# Designing an antibody Fv against a DUF1330 domain-containing protein

The target, a DUF1330 domain-containing protein from Alphaproteobacteria: MPTYIVGDIHISDPASYQAHLPRALATIARFGGRVVAGGGKIDLLEGDPMPERVFIIEFPTADAARRWYQSDDYQEALKTRLSASHGRVFLIEGNEISGAVPVAGLDAGKH

The starting Fv, numbered sequentially along each chain: VH: QVQLVQSGGGVVQPGRSLKLSCLASGYTILGFIMNWVKQRPGRGLEWIGRINVYEGSIHYNQDFKDRFTISRDKSKNTLYLQMNSLRPEDTAVYYCARGLALPLHDWGQGTLVTVSS VL: DIQMTQSPSTLSASVGDRVTITCKASENIKNFVSWYQQKPGKAPKLLIYGASRLHTGVPSRFSGSGSGTDFTLTISSLQPDDFATYYCGQSYSYPATFGQGTKVEVK

Here is the predicted structure of the unmutated complex.
């Protein structure tokens, strides 16, 4: 079952935050993950406050996501992110609907 | 909540060995990095090292690397500190602690080791 | 190794006092400082991480500040529960190191 790492953070040092990204992204790819959203426009539909920076990373399994997060390589990149931001980062295990929704006639025509 | 329950201490003579245990229990998503910390009577805290319990990778404080070994048993959810060739200056309380990147969030209750003739 | 130097070593204070403890790192460690409280016979408890972020459940009278090499823990109005020993620690580089501690005791 796919697993998602979701971050809802406040960036206090944009330059350092940017500097950690190449290293962090390399570790994500190595553990089979992909960034499904990160740093895009946020439209607040309900509630408050407005999120500042949100990212969503998909991993093939919960074990892969946990192994990634705890890996020594990611932990080194994480030091830089933590110096440059604060907030919440959490893991959500997917369920059967996350990969099973049929899209008749809309088969990812975006190639 | 995470609980860390320690055992294995006691009084031993110089040159002997002890193996300390730290049993982790409770819910946690982030129980991957485990540490050992030493506190001599009336002294501050000394970091011994840490282990990534999934990868098995270890970082040691060089002052401890030659006589102390960190290990774990994933099936028992237990962290170990093997202490060899014990000396009187190893007399201390030893803590296991859980932490990611910076802070040591959760601490065991401590295990007293007394090395005396 | 990064040396962490706390001052003062001992501090006598009364309930209601503002207490300030400082910690100096031997090199730049950005904000990779944590503060811990320890009472006799007990394990340390985390108070502050990232130099200034309050750990969950810690009373708001505790605060942390600083970056680089100079860090401060402040207790705005000392309470009876706050008489303890306080340690700063860094994990910016291996080995992680701690200050020697500051004992806050009844005046």
């Amino acid at each position: 079952m796919p697993t998602y790492i979701v971050g809802d953070i406040h960036i206090s040092d944009p330059a350092s935050y940017q500097a950690h990204l190449p290293r962090a992204l390399a570790t994500i790819a190595r553990f089979g993950g992909r960034v499904v959203a990160g740093g895009g426009k946020i439209d607040l539909l309900e509630g408050d406050p407005m999120p500042e920076r949100v990212f969503i990373i998909e991993f093939p399994t919960a074990d892969a996501a946990r192994r990634w997060y705890q890996s020594d390589d990611y932990q080194e990149a994480l030091k830089t992110r933590l110096s440059a931001s604060h907030g919440r980062v959490f893991l959500i295990e997917g369920n059967e609907i996350s990969g099973a929704v049929p899209v008749a006639g809309l088969d990812a025509g975006k190639h | 909540q995470v609980q860390l329950v320690q055992s294995g201490g006691g009084v031993v003579q110089p040159g002997r060995s002890l193996k300390l245990s730290c049993l982790a229990s409770g819910y946690t998503i982030l129980g991957f990095i485990m540490n050992w910390v030493k506190q001599r009577p009336g002294r501050g805290l000394e970091w011994i090292g840490r282990i990534n319990v999934y990868e098995g990778s270890i970082h040691y404080n060089q002052d401890f690397k030659d006589r102390f070994t960190i290990s774990r048993d994933k099936s028992k959810n237990t962290l170990y500190l093997q202490m060899n060739s014990l000396r009187p200056e190893d007399t201390a309380v030893y803590y296991c602690a859980r932490g990611l990147a910076l802070p040591l969030h959760d601490w065991g209750q401590g295990t007293l080791v007394t090395v005396s003739s | 190794d990064i040396q962490m130097t706390q001052s003062p070593s001992t501090l006598s204070a009364s309930v209601g006092d503002r207490v300030t403890i400082t910690c100096k790192a031997s090199e730049n460690i950005k904000n990779f400082v944590s503060w811990y409280q320890q009472k006799p016979g007990k394990a340390p408890k985390l108070l502050i991480y990232g130099a200034s972020r309050l750990h969950t459940g810690v009373p708001s009278r505790f605060s942390g500040s600083g970056s680089g090499t100079d860090f401060t823990l402040t207790i705005s109005s000392l309470q009876p529960d706050d008489f303890a020993t306080y340690y700063c620690g860094q994990s910016y580089s291996y080995p992680a190191t701690f200050g020697q501690g500051t004992k806050v005791e009844v005046k």

All structures and effects on binding described here are computed predictions, not laboratory measurements.

## CDR-H2, CDR-H1 and the VL loops

Could VH R50Y, Y54W and S57P, with VL F32R, give the binder a tighter hold on the target?

Result: No, a looser hold is predicted, with no reliable placement on the target. In the starting design, VH R50 forms a salt bridge with target D72, and VH S57 hydrogen-bonds to it. Tyrosine lacks the charge and proline the hydroxyl. VL F32R also puts a positive charge by target K79. Any of these could hurt, and the start remains our working design.

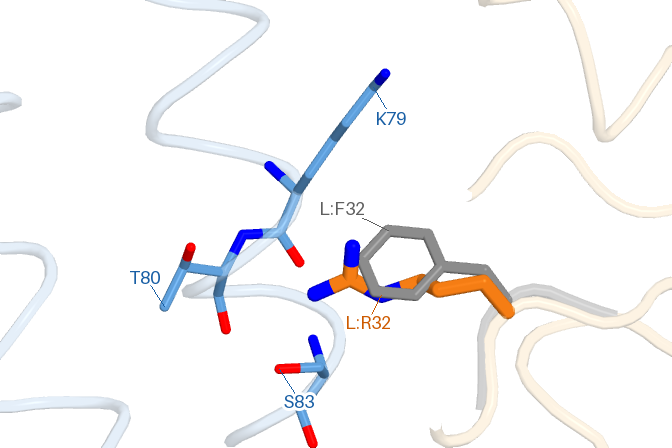
VL F32R, laid onto the earlier pose near target K79, T80 and S83, with the old side chain gray, the new one orange and target residues blue. Throughout, dashed lines are the polar contacts of just the one model drawn; only those that persist from model to model count as bonds in the text.

Does the mutant with VH R50Q and S57E and VL F32L and Y92F retain less affinity than the working design?

Result: Yes, it is predicted to retain less, and its pose is uncertain. Here the VH mutations remove a positive charge beside target D72 and add a negative one. That plausibly explains the predicted loss, though the VL mutations near target K79 cannot be judged separately.

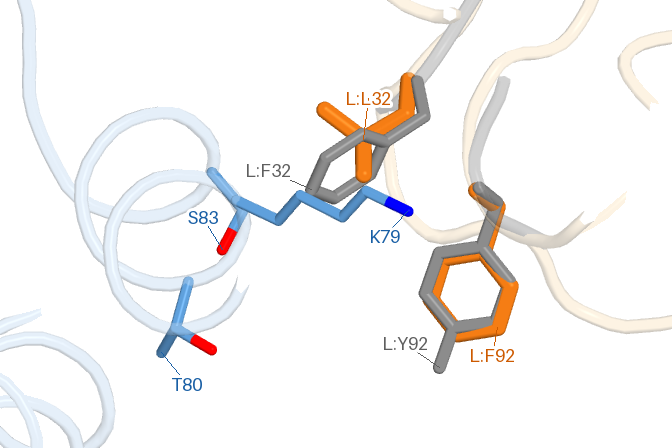
VL F32L and Y92F, laid onto the earlier pose beside target K79, T80 and S83.

Could VH G31F alone boost affinity?

Result: No, it is predicted to reduce binding. The CDR-H1 glycine has no lasting contact with the target, and the phenylalanine mutant cannot be placed reliably. Perhaps the ring is hard to accommodate among these neighbors, but the contacts cannot tell us.

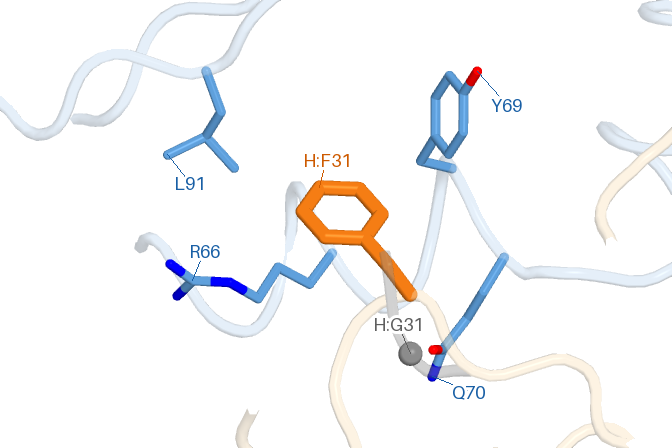
VH G31F, laid onto the earlier pose near target R66, Y69, Q70 and L91.

Is binding enhanced by VH I29L and F32M with VL N31Q and S91G?

Result: No, predicted binding is diminished, again without a dependable pose. In the working design, VH F32 rests against target Q70, VL N31 meets target S83, and the VL S91 backbone hydrogen-bonds to target K79. Glycine might loosen that backbone, but no single cause can be identified.

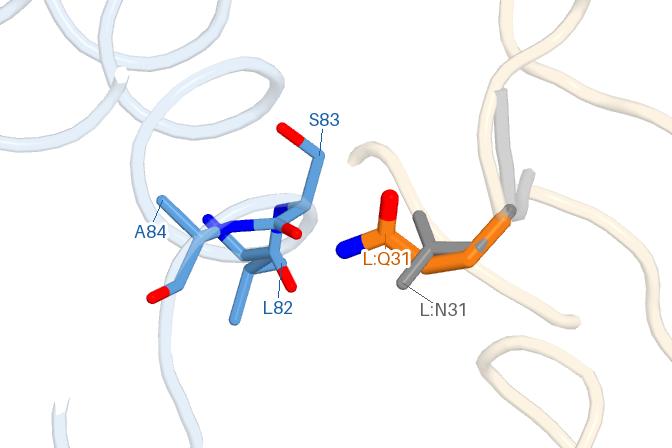
VL N31Q, laid onto the earlier pose beside target L82, S83 and A84.

Could VH Y54R, E55G and L100M, with VL S91L, tighten the hold?

Result: No, the modelled hold is looser and the placement unclear. The mutations replace VH side chains that lie against target Q70, S71 and Y69, respectively. Arginine at VH 54 also brings positive charge toward target R66 and R67, a possible source of repulsion.

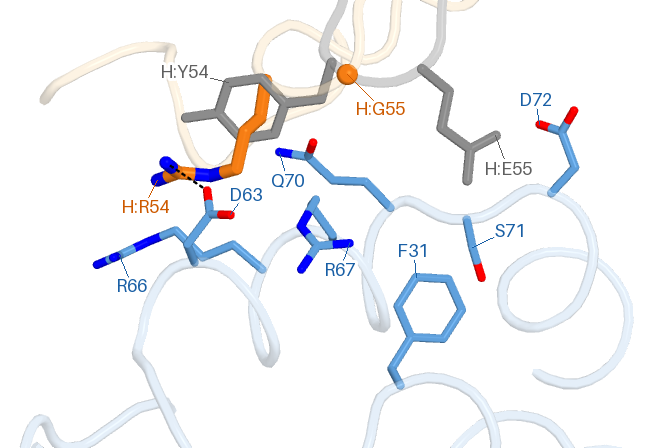
VH Y54R and E55G, with nearby target residues including R66, R67, Q70, S71 and D72.

Does combining VH G31F and Y54D with VL F32L leave less affinity than the working design has?

Result: No, it is predicted to hold more, and this mutant becomes the working design. VH F31 lies against target D63, R66 and R67, and its backbone hydrogen-bonds to target Q70. VH D54 trades the tyrosine's contact with target Q70 for a salt bridge with target R67. VL L32 still meets target K79, while VH I33 gains contact with target Q75.

Notice that VH G31F fares worse alone, so its value depends on context. The smaller, acidic VH D54 may make room for the ring while complementing the arginine, but its contribution is not isolated.

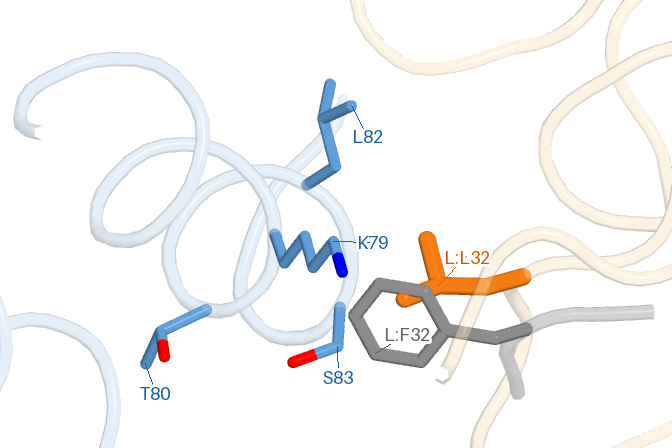
VL F32L beside target K79, T80, L82 and S83.

## The VH loops and their neighbors

Could VH N52S boost binding?

Result: No, computed binding falls, and the pose becomes uncertain. The CDR-H2 asparagine hydrogen-bonds to both the backbone of target Q70 and target D72. Serine is polar too, but probably too short to bridge them. Because this is a lone mutation, it is direct evidence that the predictions prefer asparagine here.

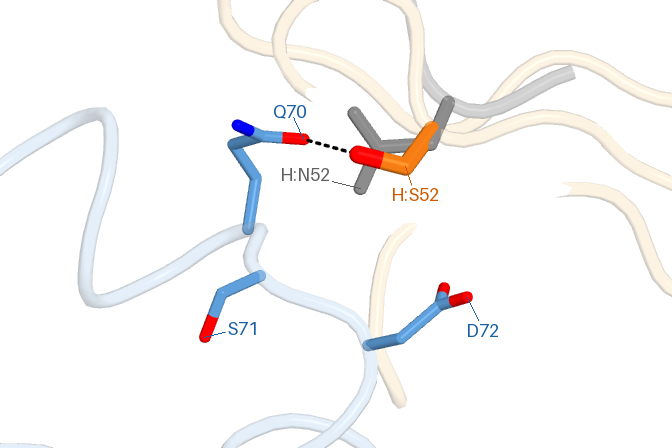
VH N52S near target Q70, S71 and D72.

Is binding enhanced by VH F32M, I58L and L102M?

Result: Yes, it is predicted to be enhanced, and we keep all three. VH M32 preserves the backbone hydrogen bond to target Q70, an interaction that needs no aromatic ring. VH 58 and 102 have no persistent target contact before or after. A hydrogen bond appears between VH Y27 and target R66, suggesting an indirect adjustment of CDR-H1.

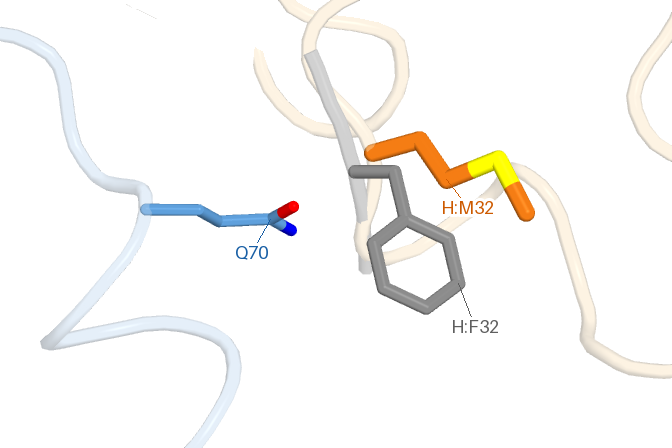
VH F32M beside target Q70.

Could VH F31K, with VL L32W and S91E, give a tighter hold?

Result: No, a far looser hold is predicted, with no trustworthy pose. Lysine replaces the ring lying against target D63, R66 and R67, and may be repelled by the arginines. Tryptophan may crowd the space VL L32 occupies beside target K79. We cannot divide the loss among the three mutations.

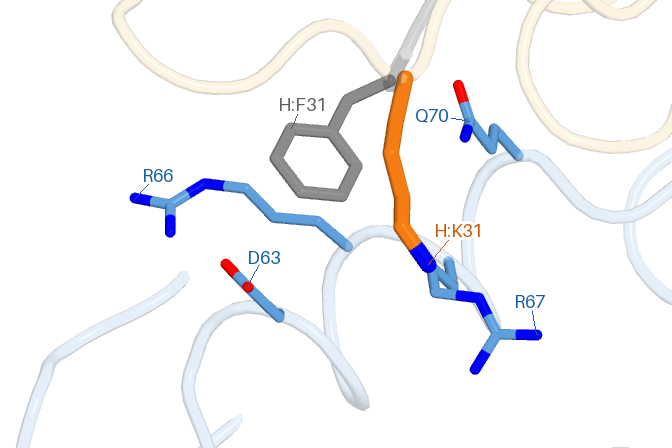
VH F31K, laid onto the earlier pose near target D63, R66, R67 and Q70.

## CDR-L1, CDR-L3 and CDR-H3

Does the mutant with VH T28S and V53G and VL K30L and Y92L retain less affinity?

Result: No, its computed affinity is higher, and all four mutations carry forward. VL Y92 only grazes target K79 in the preceding design, whereas L92 makes a backbone hydrogen bond to it. VL L30 keeps the contact with target S83 while shedding a positive charge, which may suit a surface bearing target K79. Neither VH position engages the target consistently, and no mutation earns sole credit.

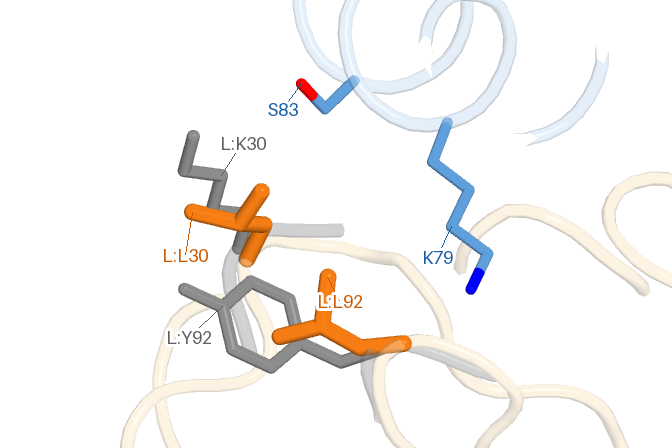
VL K30L and Y92L beside target K79 and S83.

Could VH G99L boost affinity?

Result: Yes, it is expected to boost binding, and it joins the working design. The new CDR-H3 leucine only brushes target Q75. Elsewhere, VL L32 gains contact with target L82 and S83, and VL L92 settles against target K79. Yet VH R50 loses its salt bridge with target D72, and VH L100 and A101 lose their contacts with target Q75. Replacing a flexible glycine may reshape the loop and seat VL more snugly, though the contacts alone do not explain the net gain.

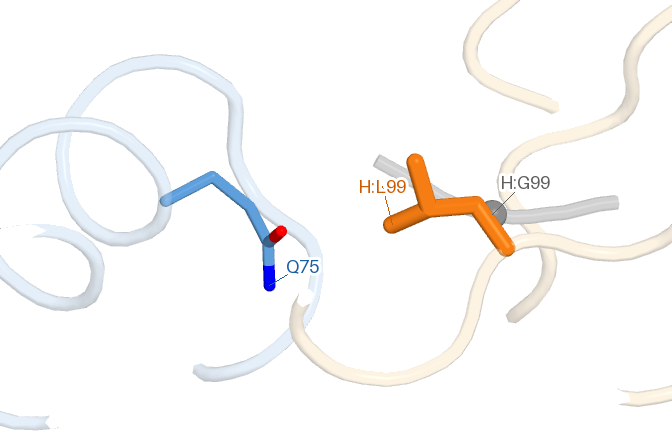
VH G99L near target Q75.

Is binding enhanced by VL L30V, N31D and L92P?

Result: No, predicted binding is greatly diminished. VL V30 still meets target S83, while VL D31 loses the asparagine's faint contact there. The clearest change is at VL 92, where proline gives up the backbone hydrogen bond and close packing with target K79. Its ring restricts the backbone and may bend CDR-L3 out of position.

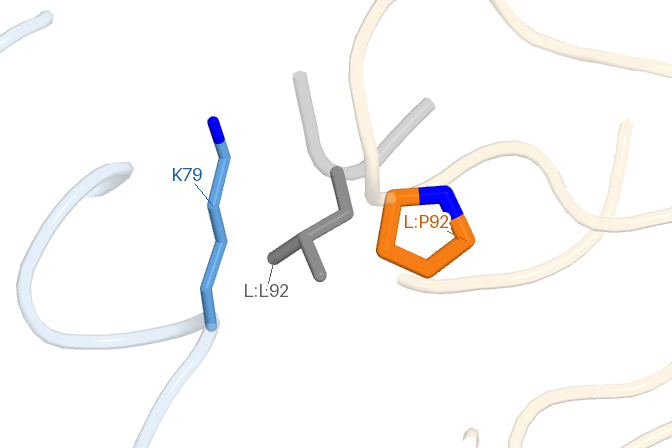
VL L92P beside target K79.

## The polar contacts of VH and VL

Could VH D54N, with VL L30I and N31D, tighten the hold?

Result: No, the predicted hold is looser. VH N54 still lies against target R67, but a neutral amide cannot form the salt bridge, which suggests that the charge matters. VL I30 retains contact with target S83. VL N31D, shared with the previous mutant, may also contribute.

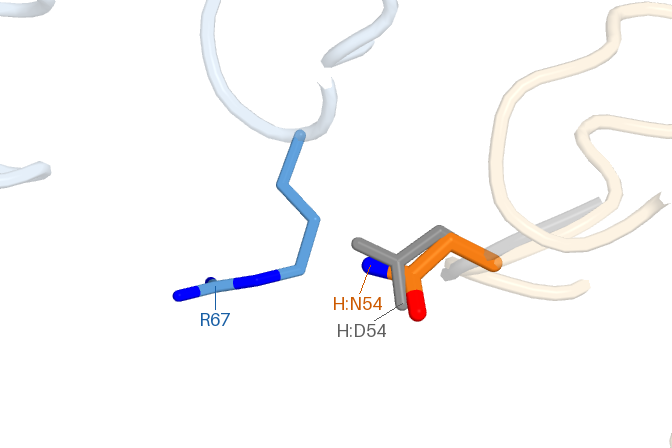
VH D54N beside target R67.

Does VH E55G, with VL R53G and L92Y, leave less affinity than the working design has?

Result: Yes, less is expected. Glycine at VH 55 removes a negative charge near target D72, which sounds helpful. But it also removes packing against target S71 and D72 and a hydrogen bond to the D72 backbone. In CDR-L2, VL R53G gives up both packing and a hydrogen bond with target H86. VL Y92 keeps the contacts with target K79, so the glycines are the likelier causes.

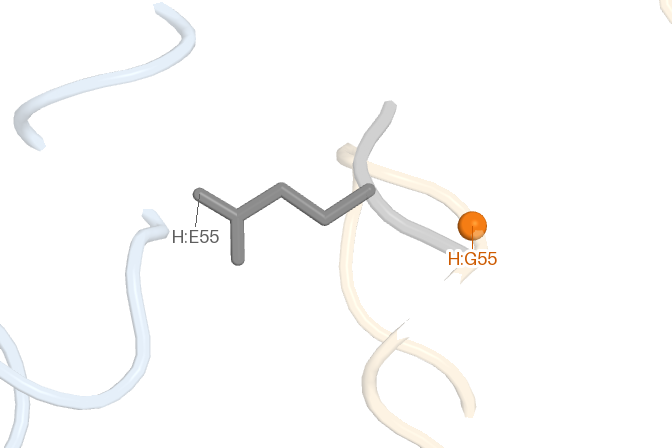
VH E55G, with the old binder laid onto the new pose and no target residue close enough to be drawn.

Could VH Y27F, L30F, F31Y and N52T boost binding?

Result: No, binding is predicted to drop sharply. Without its hydroxyl, VH F27 cannot hydrogen-bond to target R66, and it loses that contact altogether. VH Y31 keeps target R66 and gains a backbone hydrogen bond to target Q70, but leaves target D63 and R67. VH T52 loses the asparagine's hydrogen bonds, consistent with the serine result. VH E55 also loses interactions, and VH D54 approaches the like-charged target D63. Conservative substitutions can together unsettle a whole network.

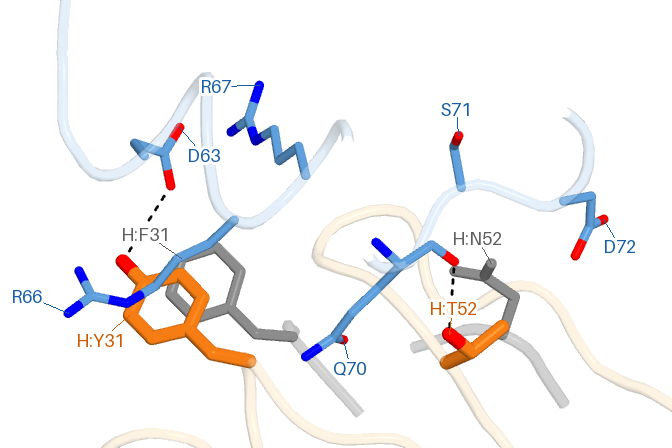
VH F31Y and N52T near target D63, R66, R67, Q70, S71 and D72.

## Behind the contact surface

Is binding enhanced by VH P103R with VL I29V and V33L?

Result: Yes, modelled binding is enhanced, and these mutations are kept. None of the three positions holds a lasting target contact, before or after. Their neighbors change, however: VH M102 gains contact with target Q75, and VL L32 with target K79. The mutations may therefore act by positioning CDR-H3 and CDR-L1.

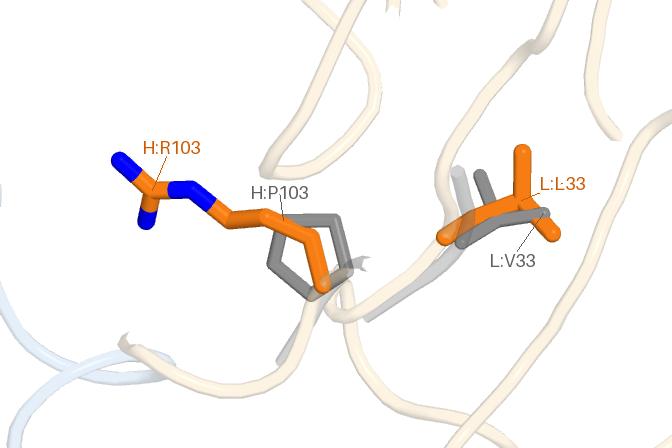
VH P103R and VL V33L, with no target residue close enough to be drawn.

## What this target wants from a binder

This last mutant is the best design overall. It is predicted to bind far better than the start, with a confidently modelled interface.

Its sequence: VH: QVQLVQSGGGVVQPGRSLKLSCLASGYSILFMIMNWVKQRPGRGLEWIGRINGDEGSLHYNQDFKDRFTISRDKSKNTLYLQMNSLRPEDTAVYYCARLLAMRLHDWGQGTLVTVSS VL: DIQMTQSPSTLSASVGDRVTITCKASENVLNLLSWYQQKPGKAPKLLIYGASRLHTGVPSRFSGSGSGTDFTLTISSLQPDDFATYYCGQSLSYPATFGQGTKVEVK

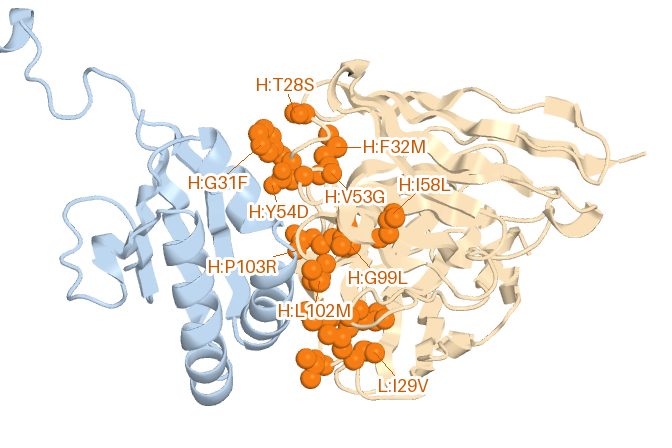
The whole final complex, with the target pale blue, the binder pale orange and side chains that differ from the start as orange spheres.

Around target D63, R66 and R67, the predictions favor phenylalanine at VH 31 together with a negative charge, aspartate, at VH 54. Tyrosine at VH 27 supplies a hydrogen bond to target R66.

Around target Q70 to D72, they favor a polar network: asparagine at VH 52, serine at VH 57, glutamate at VH 55 and arginine at VH 50, whose salt bridge is present again in the final model.

Along target Q75, K79, L82 and S83, they favor nonpolar, nonaromatic side chains: VH I33 and M102, and VL L30, L32 and L92, the last with a backbone hydrogen bond to target K79. VL N31 also meets target S83, and VL R53 lies against target H86. Leucine at VH 99 is predicted to help despite little direct contact.

The predictions disfavor shortening VH N52, neutralizing VH D54, adding positive charge near the target's arginines, placing proline at VL 92 and trimming contact residues to glycine. Most of these lessons come from combined mutations and remain inferences. As VH G31F shows, a side chain is best judged together with its neighbors.